Changes to a minibinder against a cyanobacterial glycosyl transferase family 28 domain protein

The target was the glycosyl transferase family 28 C-terminal domain-containing protein from Cyanophyceae.

Target sequence: MITVTLGTIPFAFNRAIDWLERLLSAGVISESVFVQHGTTDVSILAKYSFVTTTPIVETSFLMKTIGESRLIVSHAGQGLTRGLAAQGACFILVPRLSRYNEHIDDHQLWFARGVEKLGITHCTSLDNFEQAVKCPPPSFKGQIFDEPRLAEHLMQIYPR

Starting minibinder: HSEEEYEEAFKKIMDEAREQVIEFFKNIPYIDDDILEDVKKKAYIYVWDKMLEKFEDELSLALLRLMKAVLDDFEDELQDLADEHNKEQ

All structures here were predicted, and every verdict on binding was computed from their interfaces rather than measured.

The first mutant was Q20E+N27T+L52E. Binder Q20 had lain against target R149, L150 and A151, while N27 and L52 only grazed the target. The calculation favored this mutant, and it became the parent. E20 kept the packing and added a salt bridge to R149, and T27 settled against target M155. Pairing an acid with that arginine probably helped, though the changes were not tested separately.

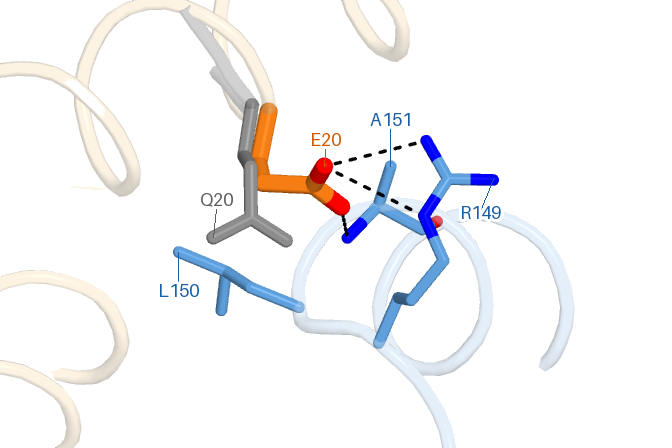
Q20E beside target R149, L150 and A151, with the old side chain gray, the new one orange and target residues blue. Throughout, dashed lines are the polar contacts of just the one model drawn; some don't hold up in repeat predictions, and the text doesn't count them.

In K41V+I45D+S60L, binder K41 had rested on target W110, I45 on W110, F111 and F145, and S60 had brushed P10. The mutant was strongly disfavored by the calculation and had no reliable docked structure. A charged aspartate among aromatic rings would be costly to strip of water, making I45D a plausible cause.

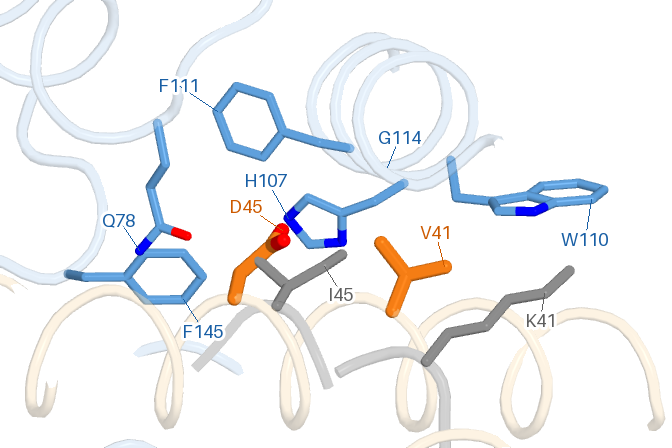
I45D and K41V with target Q78, H107, W110, F111, G114 and F145.

Next came F24Y+D38N+Y44F. Binder F24 had packed against target L154, M155 and Y158, while D38 hydrogen-bonded to Y158 and Y44 to D105. These conservative changes were predicted to weaken binding greatly. The binder could not be placed with confidence, leaving the cause uncertain, although each change altered a hydrogen-bonding group at the interface.

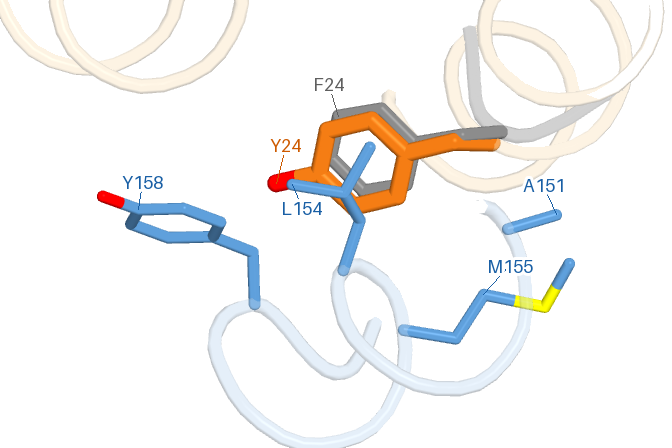
F24Y, laid onto the parent's pose, with target A151, L154, M155 and Y158.

K42E+L64Y changed two separate patches. Binder K42 had lain along target H153, L154 and I157, and L64 against P10 and F11. The pair was predicted to boost binding and was carried forward. E42 retained the packing and accepted a place in a hydrogen bond with H153, while the larger Y64 also reached target H103 and I104. Either gain may have outweighed the loss of binder Y44's hydrogen bond to target D105.

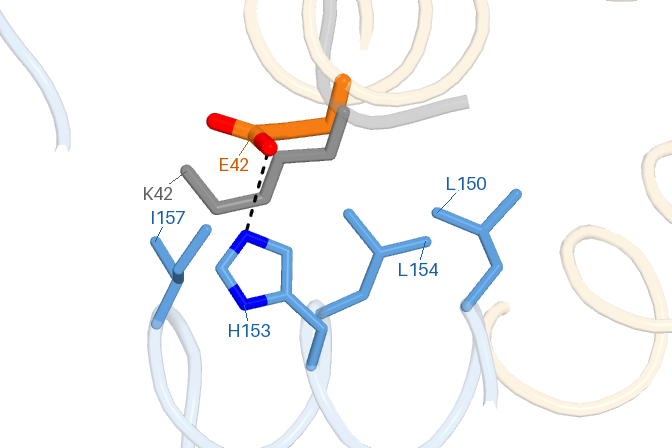
K42E with target L150, H153, L154 and I157.

D34A+I35V trimmed two residues near target Y158, which binder I35 had packed against and D34 had skimmed. The result was inferior by the score. Both replacements kept similar contacts, so the drop had no clear explanation, though binder I45 lost target F145 and binder E53 came near the like-charged target E147.

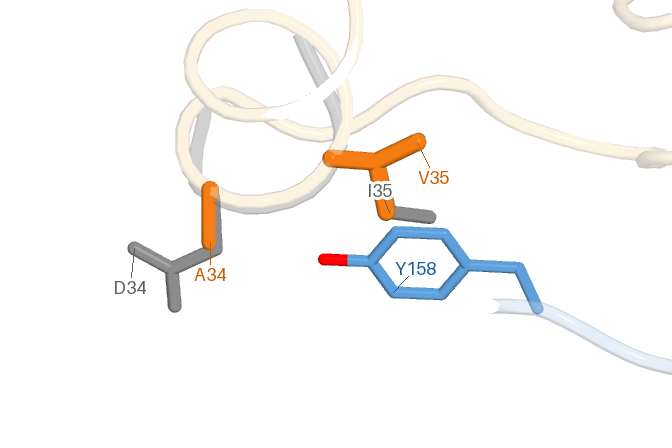
I35V and D34A beside target Y158.

In E23V+Y46P+Y64T, binder E23 had formed a salt bridge with target R149, Y46 had touched L150, and Y64 had spanned P10, F11, H103 and I104. The calculation disfavored the combination. V23 lost the salt bridge, P46 touched F145 instead of L150, and T64 reached only F11 and I104. Proline also tends to disrupt helices, so any of the three could have contributed.

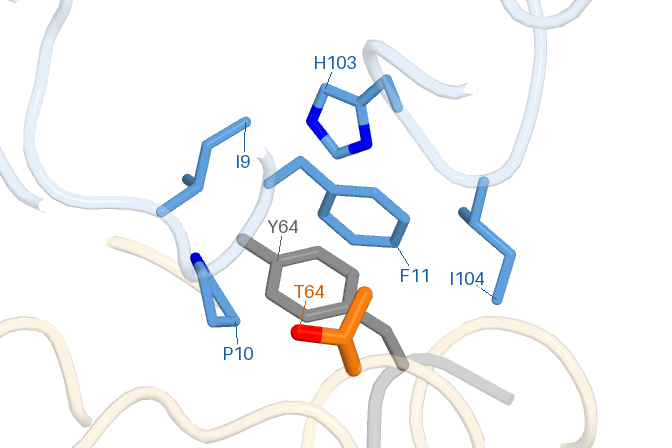
Y64T with target I9, P10, F11, H103 and I104.

I28L+W48L+S60T followed. Binder W48 had packed on target I104, D105 and H107 and hydrogen-bonded to D105, whereas I28 and S60 were peripheral. This mutant was predicted to diminish binding. L48 touched only H107, and binder K68 also lost D105. Binder Y44 regained its hydrogen bond to that aspartate, but this apparently did not compensate.

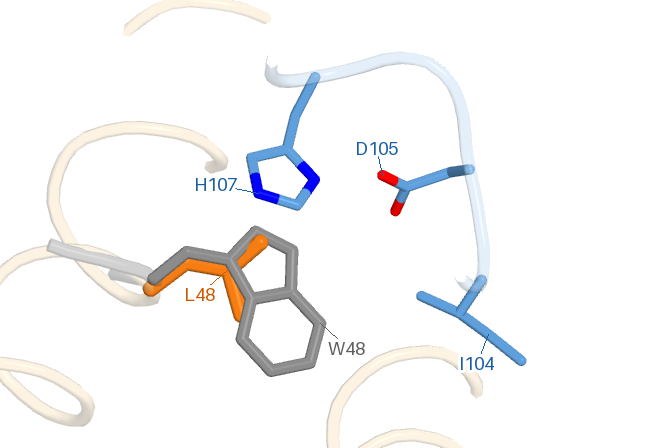
W48L with target I104, D105 and H107.

For V21W+Y44V+K68H, binder V21 had scarcely reached target L150 and L154, Y44 had leaned on W110, and K68 on I104 and D105. The mutant was far inferior by the score. W21 packed against both leucines, but H68 lost D105, and binder E20 and E42 lost packing on target A151 and H153. The bulky tryptophan may have displaced its neighbors, and valine could offer D105 no polar partner.

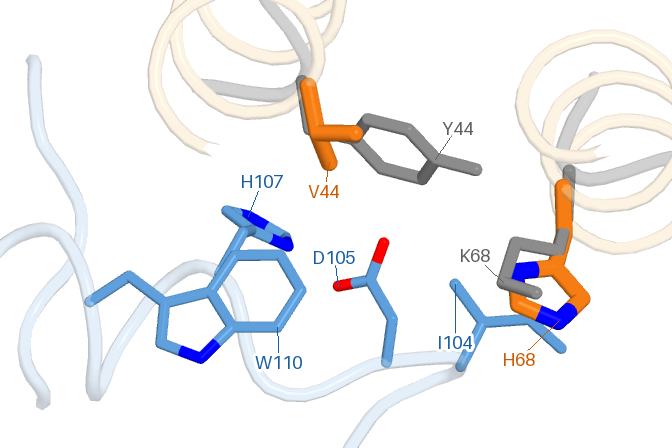
Y44V and K68H with target I104, D105, H107 and W110.

E23N+D38Y+E42Y replaced three binder acids, which had paired with target R149, Y158 and H153, respectively. Predicted binding weakened sharply, and no trustworthy complex emerged. Losing these polar pairings while fitting in two large rings was probably too disruptive.

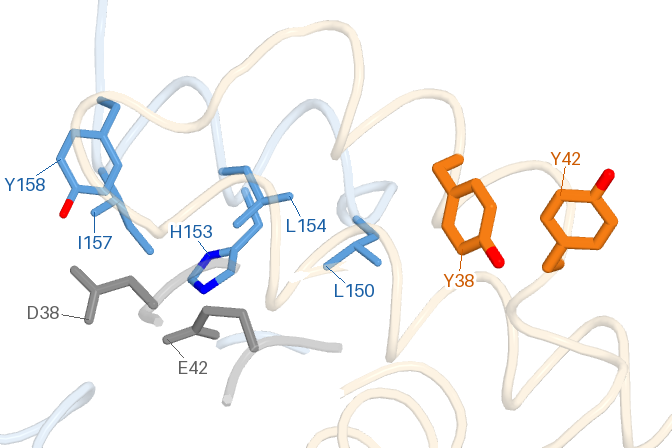
E42Y and D38Y, laid onto the parent's pose, with target L150, H153, L154, I157 and Y158.

Y46D+D49S+Y64L altered binder Y46 on target L150, D49 in its salt bridge with R82, and Y64 on the patch around F11. The calculation heavily disfavored it. D46 put a charge against L150, S49 hydrogen-bonded to target Q78 but lost R82, and L64 gave up P10 and I104. Binder I45 also lost target F111, suggesting that the disturbance spread along the helix.

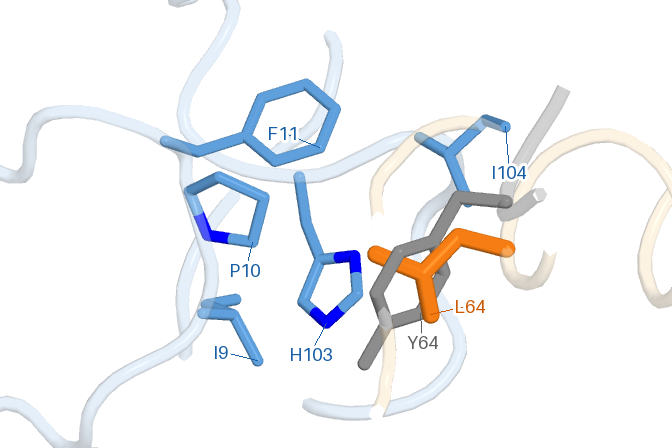
Y64L with target I9, P10, F11, H103 and I104.

In E42D+R65I, binder E42 had contacted target H153, L154 and I157, and R65 had just reached I104. Binding was predicted to diminish greatly. I65 packed on I104, and D42 kept the H153 hydrogen bond but lost I157. Binder K41 and I45 also lost target W110 and F111, respectively. The shorter acid may have shifted the helix, although R65I could share responsibility.

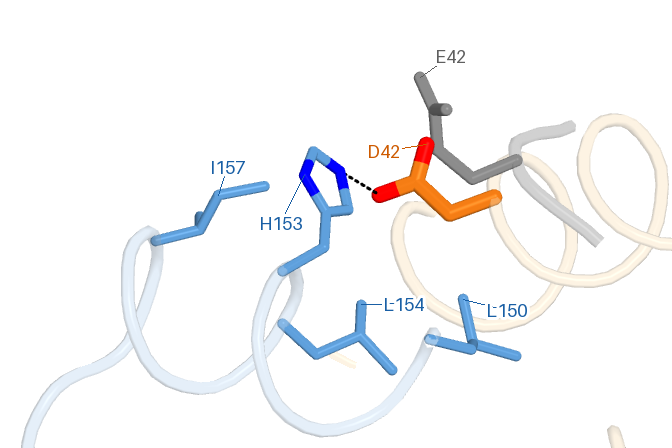
E42D with target L150, H153, L154 and I157.

E20Y+Y46E+K50H centered on target R149 to A151. Binder E20 had held R149 by a salt bridge, Y46 had touched L150, and K50 had no steady partner. This combination proved much inferior by the score. Y20 retained only L150, and binder E23 lost its own salt bridge to R149. E46 hydrogen-bonded to the R149 backbone, apparently a poor substitute for the two charge pairs.

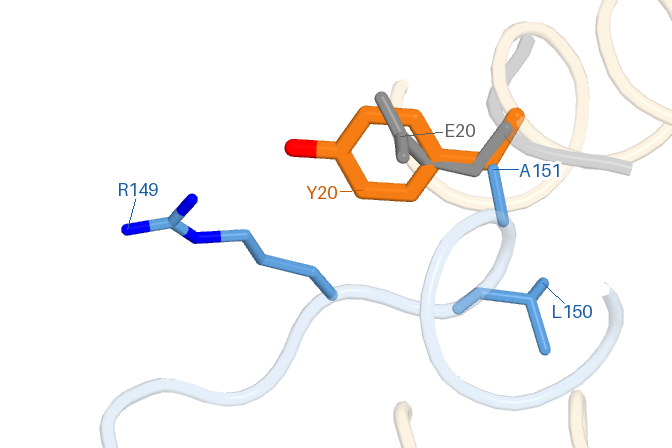
E20Y with target R149, L150 and A151.

I28L+Y44R+W48L revisited the region around target D105. Binder W48 had hydrogen-bonded to it, Y44 had rested on W110, and I28 had grazed Y158. The mutant was predicted to strengthen binding and became the parent. R44 kept W110 and formed a salt bridge with D105, while L48 packed on target I104 and H107. Since I28L+W48L had been disfavored alongside S60T, the arginine likely made the difference by replacing tryptophan as the partner of D105, though the comparison also differed at position 60.

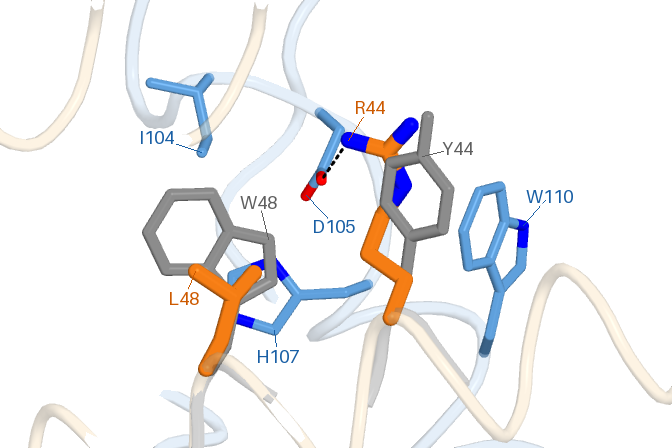
W48L and Y44R with target I104, D105, H107 and W110.

In L28G+I45V+D49E, binder L28 had been marginal, I45 had packed on target W110 and F111, and D49 had paired with R82. The calculation disfavored this mutant by a wide margin. V45 lost F111 and the backbone hydrogen bond to target Q78, and E49 contacted Q78 and H107 instead of R82. Binder E53 picked up R82 and G28 bonded to target R160, yet side-chain fit at 45 and 49 seemed to matter more.

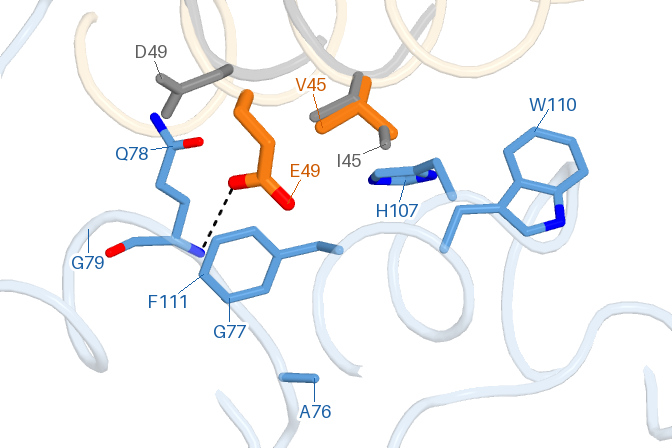
D49E and I45V with target A76, G77, Q78, G79, H107, W110 and F111.

Y6L+E53D changed two binder residues with no persistent target contact. Predicted binding was essentially unchanged, so the parent was kept. D53 formed a salt bridge with target R82, perhaps adding little because binder D49 already served that arginine.

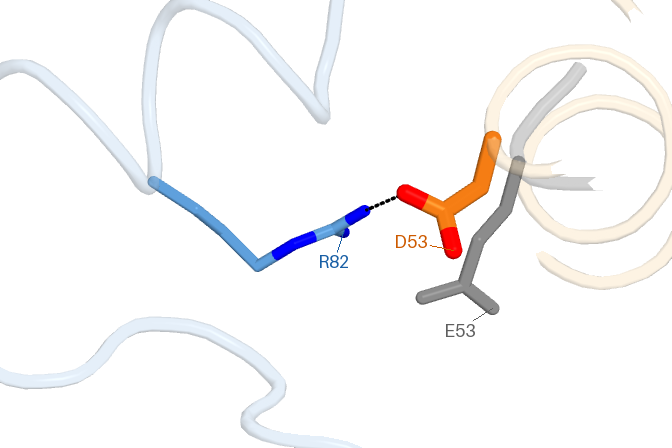
E53D beside target R82.

The best design was therefore the one reached with I28L+Y44R+W48L, which also carried Q20E+N27T+L52E and K42E+L64Y. It was far superior to the start by the score, with a confidently predicted interface.

Final minibinder: HSEEEYEEAFKKIMDEAREEVIEFFKTLPYIDDDILEDVKKEARIYVLDKMEEKFEDELSLALYRLMKAVLDDFEDELQDLADEHNKEQ

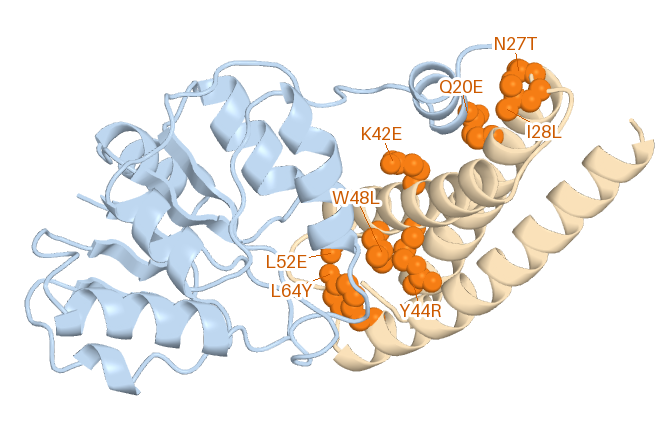
The final complex, with the target pale blue, the binder pale orange and side chains that differ from the start as orange spheres.

The predictions favor a binder that combines hydrophobic packing with well-placed charges, although grouped changes leave individual contributions uncertain. The preferred polar partners are glutamates at binder positions 20 and 23 for target R149, D38 for target Y158, E42 for target H153, R44 for target D105, and D49 for target R82. The preferred packing puts binder F24 and I35 against target Y158, I45 against W110 and F111, Y46 against L150, and Y64 across P10, F11, H103 and I104. Leucine suits binder position 48 when arginine occupies 44.

The predictions argue against removing those acids, changing their length at 42 or 49, placing a charged or smaller residue at 45, replacing tyrosine at 46 with an acid or proline, and shrinking 64. Added bulk at 20 or 21 also appeared only in disfavored mutants, and new peripheral contacts did not make up for disturbing the central ones.